# Designing a minibinder against a LuxR-type helix-turn-helix protein

The target was an HTH luxR-type domain-containing protein from unclassified Chloroflexota, possibly a single domain of a longer chain. Its site was a largely helical surface near the C-terminus, together with the adjoining loops.

Target sequence: MAKLSRKQAKEIIETYLAQHPNATSSEIGKALRVSKQRAHQLLKLVKGADTPLTDRELVILRYVAMGNANKEIGKTLNLDEQTIKNEVTVILAKLSANNRAHAVALAVQQGLISLDDVKPA

Starting binder, 70 residues: MTKEEREELLKAFLDYGVELAKKLDEDDEEAQNYFLKALLSYYKFVKDPDGDEEYVESAMESIEKFAKKQ

Modelled complex:
Amino acid sequence: MAKLSRKQAKEIIETYLAQHPNATSSEIGKALRVSKQRAHQLLKLVKGADTPLTDRELVILRYVAMGNANKEIGKTLNLDEQTIKNEVTVILAKLSANNRAHAVALAVQQGLISLDDVKPA
Amino acid sequence: MTKEEREELLKAFLDYGVELAKKLDEDDEEAQNYFLKALLSYYKFVKDPDGDEEYVESAMESIEKFAKKQ
């Protein structure tokens, strides 16, 4: 399944908006050849970068810091792997992180999580 | 090193570590895991330096290996 990465989506949308600052989700959808609903979802993910992490997202991020794969996190939290994958995607968006390691580093730097009780996997 | 010096190194490590982690390929799980191992090891060292000198040496080696991959 060929999906845009967060980095690719961010770059494409930002580049387009630099040239068309008043573009609507409908106009972006046409330009990127995606539905209006998909363009709206992508805009929300890009613009959600400053939203605080929830308690559940912080828990998930601590397990990521241990080196756990999404399947292992799901098993521990009694959630399926796809649910964890979706949650990690939201965490990356909220932190403006390029990857899981970057997200953990940002969260520790900003004091959002503590590694005091984290054990290596 | 003094406790204050280790705290300053942790802050510097976190600042540089964010920039290094930002550049990791999102599909390169091995590099990301090396970074996370190094981060956790260094964090524990700053918090309790008498607890695991071998862990610190391993963390420093992991950081050096990561830096050479970049």

The site combined the nonpolar side chains of target A101, V104, A105, V108 and L115 with polar neighbours, including target N98, N99, Q109 and D116. The binder lay against it with helices 1 and 2.

All structures, and all verdicts on whether a mutation helped, hurt or maintained binding, came from computation rather than measurement. Each design was made from, and compared with, the best one so far, called the parent. Residues belong to the binder unless marked as the target's.

## 1. F35R

F35, in helix 2, rested against target A101 and A105. Replacing it with arginine had a strongly negative predicted effect. The binder could no longer be placed on the target with confidence, probably because a charged group was poorly suited to a position facing alanine methyl groups.

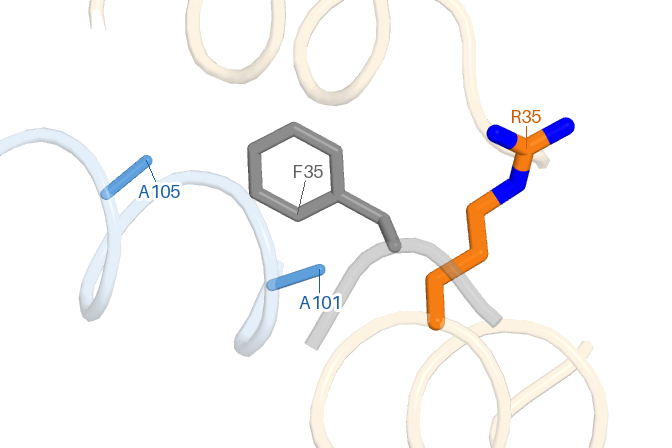
F35R beside target A101 and A105, with the old side chain in gray, the new one in orange and target residues in blue. Here and below, any dashes link polar atoms that lie close in one sampled model; a bond that most other predictions lack is treated as absent in the text.

## 2. L36A and E57L

L36 in helix 2 touched target A101 and V104, while E57 in helix 3 had no lasting contact. Together, the mutations were predicted to be neutral. A36 kept the same partners. Some packing by V18, F35 and L40 disappeared, but E29 gained a salt bridge to target R100 and Q32 also reached that residue, so gains may have offset losses.

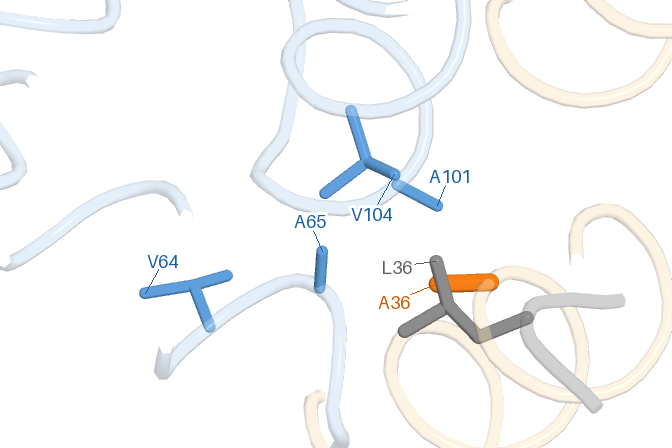
L36A with target V64, A65, A101 and V104.

## 3. D15N, K22G and L36A

In helix 1, D15 hydrogen-bonded to target Q109, and K22 lay against target H102 while its backbone bonded to target N98. L36 contacted target A101 and V104. The predicted effect was negative. The hydrogen bonds survived, but G22 lost target H102 and A36 only grazed target A65. Reduced packing was a plausible cause, though no single mutation could be blamed.

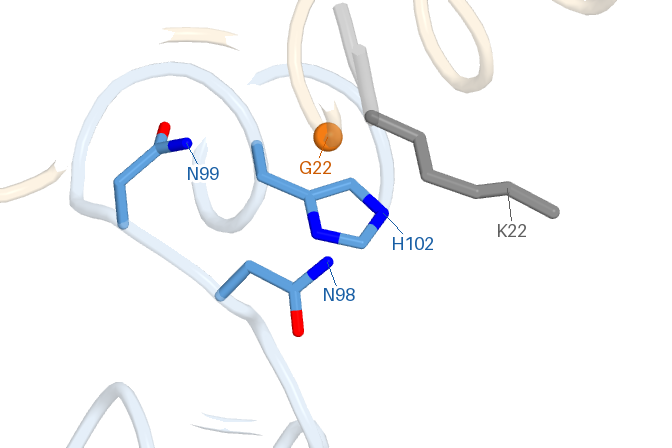
K22G with target N98, N99 and H102.

## 4. K22Y and Y43W

K22 contacted target N98 and H102. Y43, in helix 2, leaned on target V108, L115 and D116 and hydrogen-bonded to target S114 and D116. The pair came out neutral in the prediction. Y22 kept the old contacts and added target K7, while W43 preserved the packing and the bond to target D116. Tryptophan, also aromatic and a hydrogen-bond donor, seemed able to stand in for tyrosine.

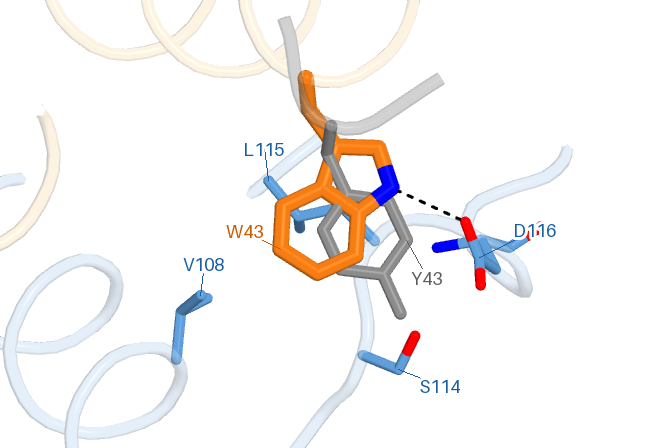
Y43W with target V108, S114, L115 and D116.

## 5. L14H

L14, in helix 1, sat against target V108 and Q109. Histidine here had a negative predicted effect. It retained only target V108, and despite new contacts with target R100, Y43 lost target V108 and K44 lost its bond to target D116. A polar ring was probably a poorer neighbour for valine than leucine had been.

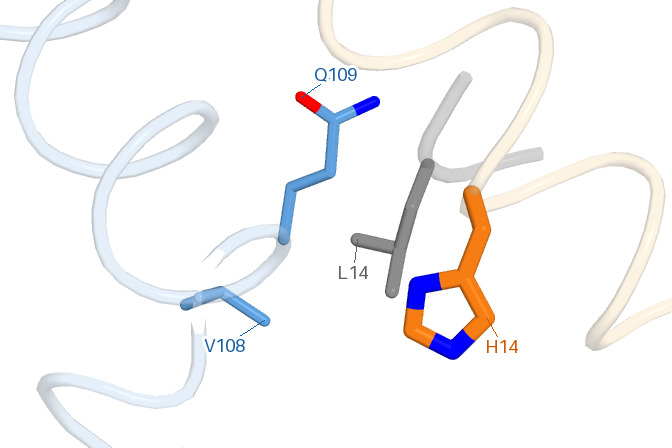
L14H beside target V108 and Q109.

## 6. L40N

L40, in helix 2, nestled among target L115, V118 and P120. With asparagine, the predicted effect was neutral. N40 gave up that packing for a hydrogen bond to the backbone of target A65. Elsewhere, Q32 gained a bond to target A101 and Y43 lost its bond to target D116. The new polar contacts may have compensated for the missing hydrophobic surface.

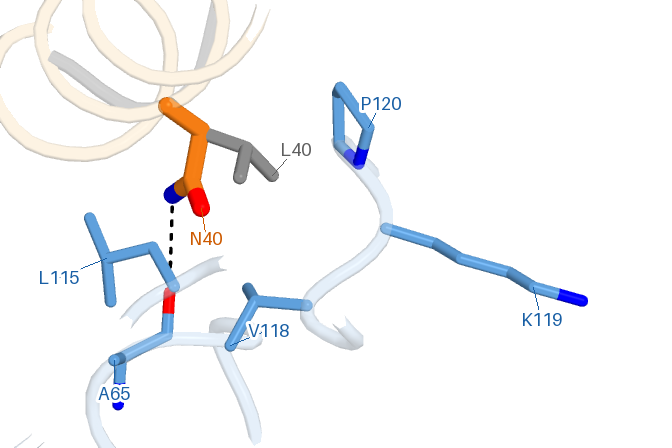
L40N with target A65, L115, V118, K119 and P120.

## 7. L14M, L39M and K44A

L14 touched target V108 and Q109. In helix 2, L39 brushed target V104 and A105, and K44 hydrogen-bonded to the backbone of target L115, D116 and V118. The combination's predicted effect was negative. M14 kept only target V108, M39 skimmed target V104, and A44 made no stable contact. Alanine's side chain cannot form hydrogen bonds, a likely cost, but this design did not isolate it.

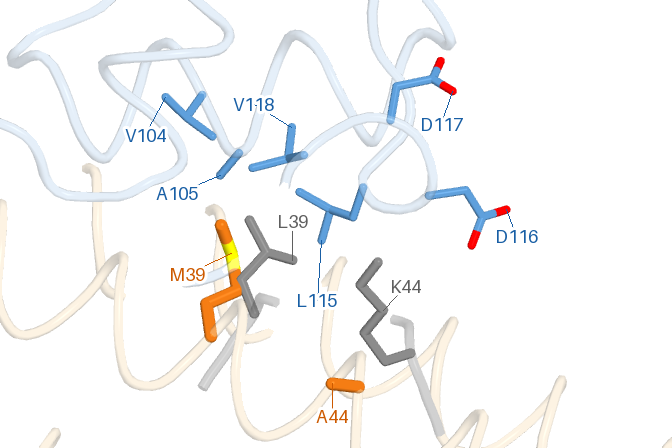
K44A and L39M with target V104, A105 and L115 through V118.

## 8. F35W

The phenylalanine lying on target A101 and A105 became tryptophan, and the predicted effect was negative. W35 touched the same alanines, but Y43 lost target V108 and K44 lost its bond to target D116. The larger ring may have nudged helix 2 out of position.

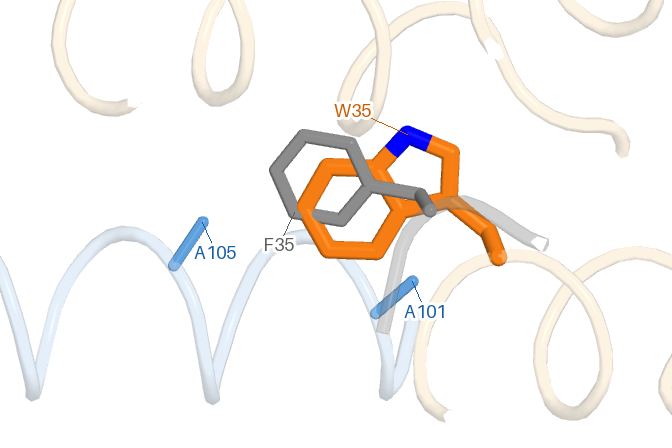
F35W beside target A101 and A105.

## 9. K44Y and G51S

K44 bonded to the backbone of target L115, D116 and V118, whereas the loop residue G51 had no regular partner. The predicted effect was positive, and this design became the parent. Y44 kept the backbone bonds and added packing against target V118 and P120, while S51 stayed out of the interface. E29 and Q32 also engaged target R100, and N33 reached target G67.

Tyrosine's pairing of a hydroxyl with a broad ring probably suited this stretch, although a contribution from G51S could not be excluded. Y43 lost target V108 here too, so that contact appeared dispensable.

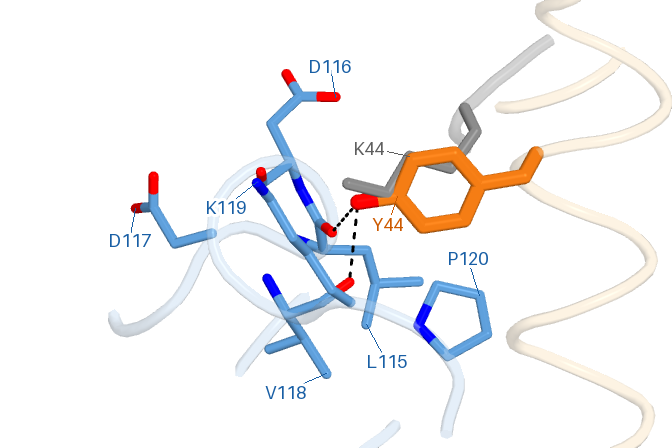
K44Y with target L115 through P120.

## 10. K37R

K37, in helix 2, lay against target G67. Exchanging it for arginine was neutral for predicted binding, and the parent was kept. R37 hydrogen-bonded to the backbone of target G67, suggesting that either long, positively charged side chain could serve beside this loop.

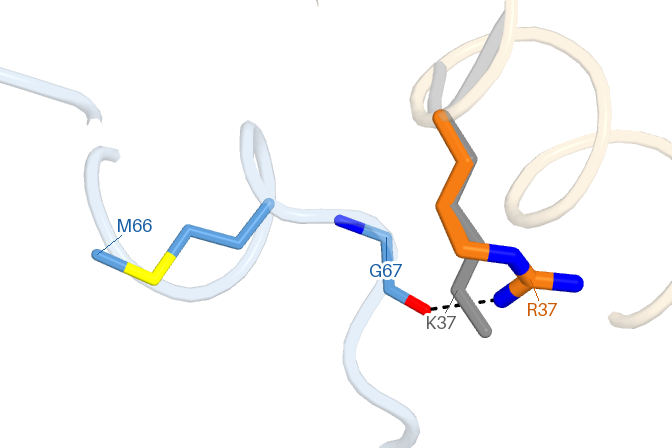
K37R beside target M66 and G67.

## 11. L39M

In the current parent, L39 had no persistent contact with the target. Methionine, this time alone, had a positive predicted effect and was carried forward. M39 only brushed target V104, and F35 lost its contact with target A101, so the contacts did not explain the gain. The result did suggest that the other mutations caused the decline in design 7, although the parent differed.

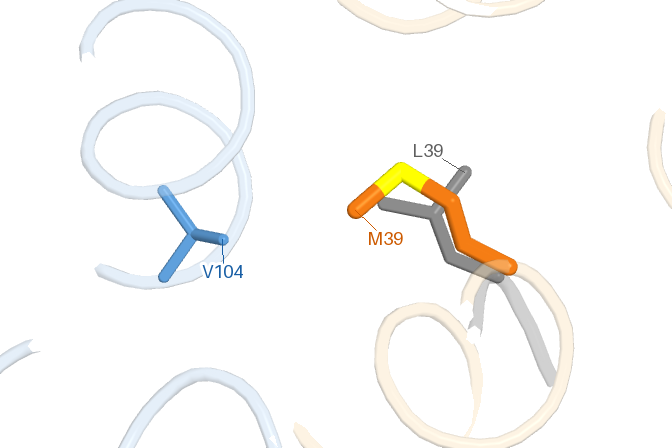
L39M beside target V104.

## 12. Y43I

Y43 rested on target L115 and D116 and hydrogen-bonded to the latter. For isoleucine, the predicted effect was strongly negative. I43 touched only target L115, and neighbouring Y44 lost its bonds to the backbone of target L115, D116 and V118. A large aromatic residue at 43 probably held this end of the helix in place, which a shorter, branched one could not do.

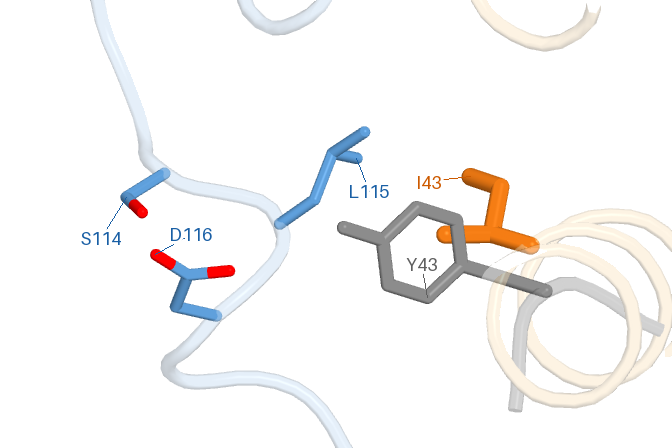
Y43I with target S114, L115 and D116.

## 13. K37R and D52T

K37 touched target G67, and D52, in a loop, made no lasting contact. Predicted binding was about unchanged, and neither mutation was kept. R37 both lay against target G67 and bonded to its backbone, while T52 remained uninvolved. As in design 10, the extra hydrogen bond seemed to add little.

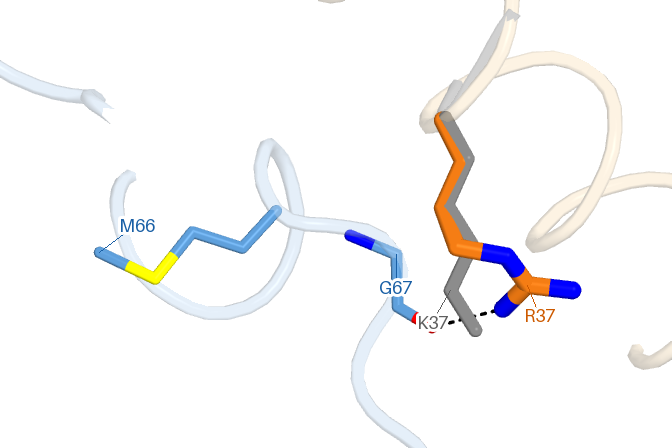
K37R with target M66 and G67.

## 14. K37E

This mutation reversed the charge of the lysine next to target G67. A strongly negative predicted effect followed. E37 found no stable partner, N33 lost target G67 and R100, and Q32's packing shifted from target R100 to target A101. A carboxylate may have been unwelcome near the loop's backbone carbonyls, unsettling the nearby part of helix 2.

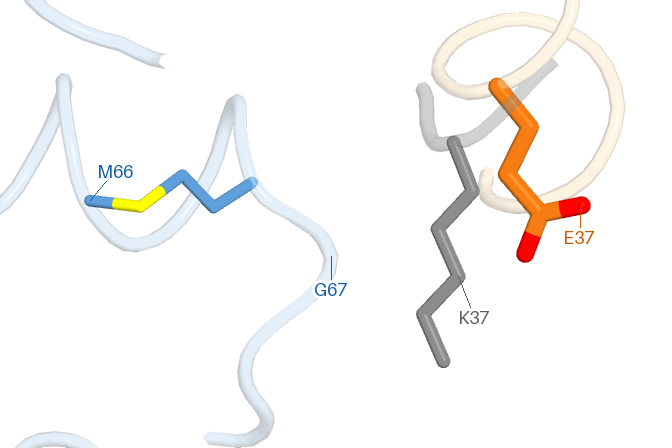
K37E beside target M66 and G67.

## 15. K37L, L40I and Y44G

K37 contacted target G67, and L40 contacted target L115, V118 and P120. Y44 made its backbone bonds and lay against target V118 and K119. Changing all three had a strongly negative predicted effect. L37 and G44 lost regular contact, I40 no longer reached target P120, and N33 and Y43 lost hydrogen bonds. Removing the tyrosine probably mattered, especially as glycine also destabilizes helices, but the other mutations may have shared the cost.

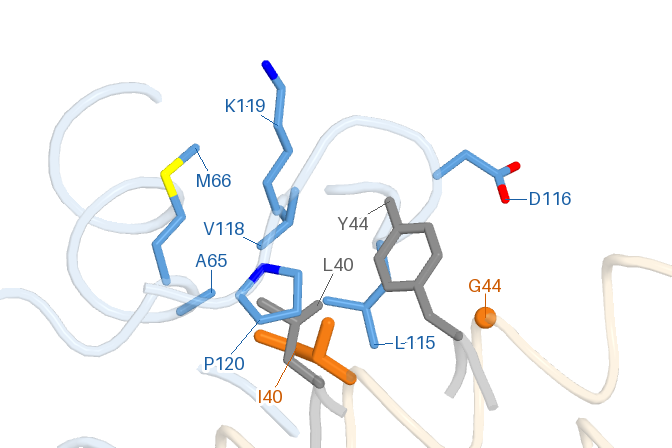
L40I and Y44G with target A65, M66, L115, D116 and V118 through P120.

## 16. L14I, K22G and M60F

By now L14 touched only target V108. K22 contacted target N98 and H102, and M60, in helix 3, had no consistent partner on the target. The predicted effect was positive, making this the new parent. I14 reached both target V108 and Q109, G22 kept the backbone bond to target N98 but lost target H102, and F60 stayed outside the interface. Isoleucine may have fitted the target helix better, or the other mutations may have helped the binder's own shape; their contributions were not separated.

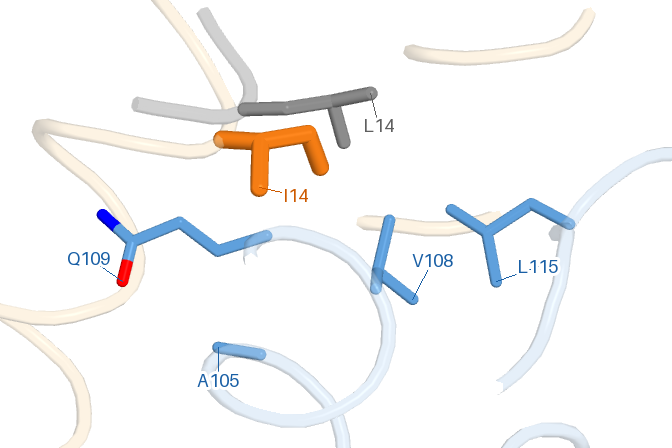
L14I with target A105, V108, Q109 and L115.

## 17. E26Q, K37V and Y44F

The loop residue E26 touched target S5 and formed a salt bridge with target R6. K37 met target G67, and Y44 combined its backbone bonds with packing against target V118 and P120. Here the predicted effect was negative. Q26 and V37 made only glancing contacts, while F44 lay on target D116 and K119 without the hydrogen bonds. The missing hydroxyl was a plausible cause, though the lost charges could also have mattered.

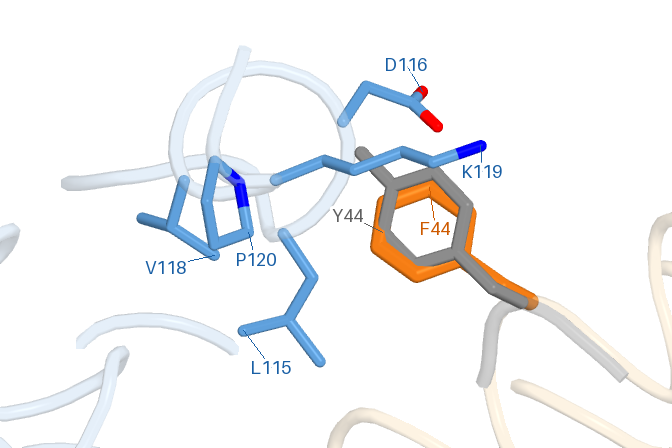
Y44F with target L115, D116, V118, K119 and P120.

## 18. E26P and K37R

E26 contacted target S5 and R6, and K37 contacted target G67. The predicted effect of the pair was neutral, so the parent stood. P26 only grazed target N98 and N99, and R37 again bonded to the backbone of target G67. Since K37R alone had been neutral, the salt bridge to target R6 probably contributed little.

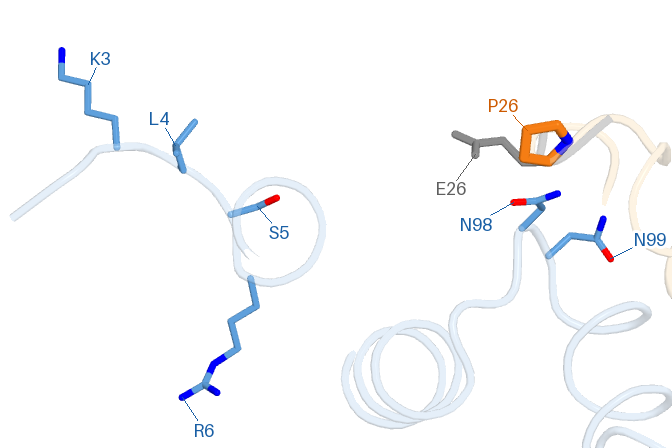
E26P with target K3 through R6, N98 and N99.

## The resulting binder

Design 16 was the best overall, carrying L14I, K22G, L39M, K44Y, G51S and M60F. Relative to the start, their combined predicted effect was strongly positive, and the interface was modelled with confidence.

Final sequence: MTKEEREELLKAFIDYGVELAGKLDEDDEEAQNYFLKAMLSYYYFVKDPDSDEEYVESAFESIEKFAKKQ

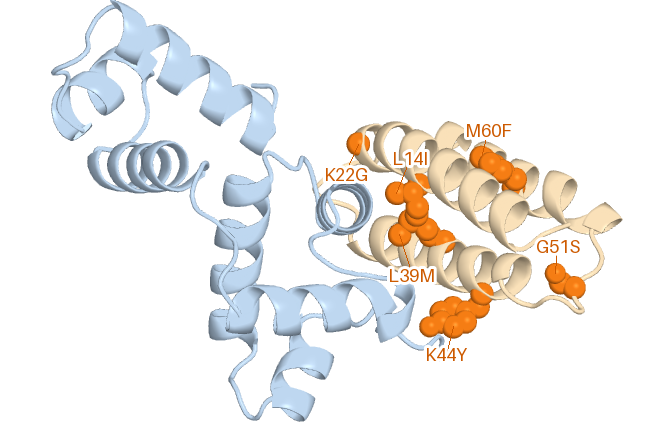
The final complex, with the target in pale blue, the binder in pale orange and side chains that differ from the start as orange spheres.

## What the target wants from a binder

The predictions favored large aromatic side chains able to donate hydrogen bonds opposite target L115 through P120. Position 43 did well with tyrosine and accepted tryptophan in a paired mutation. At 44, the best designs had tyrosine, which bonded to the target backbone while covering target V118 and P120. Beside target G67, position 37 favored lysine or arginine, with E29, Q32 and N33 engaging target R100 nearby.

On helix 1, the favored designs placed leucine or isoleucine at 14 against target V108. D15 and V18 met the same target helix, and the backbone at 21, 22 and 24 bonded to target N98 and N99. Phenylalanine at 35 and methionine at 39 were preferred despite little direct contact in the final model. Positions 26, 36 and 40 appeared more forgiving.

The predictions argued against arginine or tryptophan at 35, histidine at 14, glutamate at 37 and isoleucine at 43. Less certainly, since these came only in combinations, they also disfavored nonpolar residues at 37 and side chains at 44 that could not hydrogen-bond to the target backbone.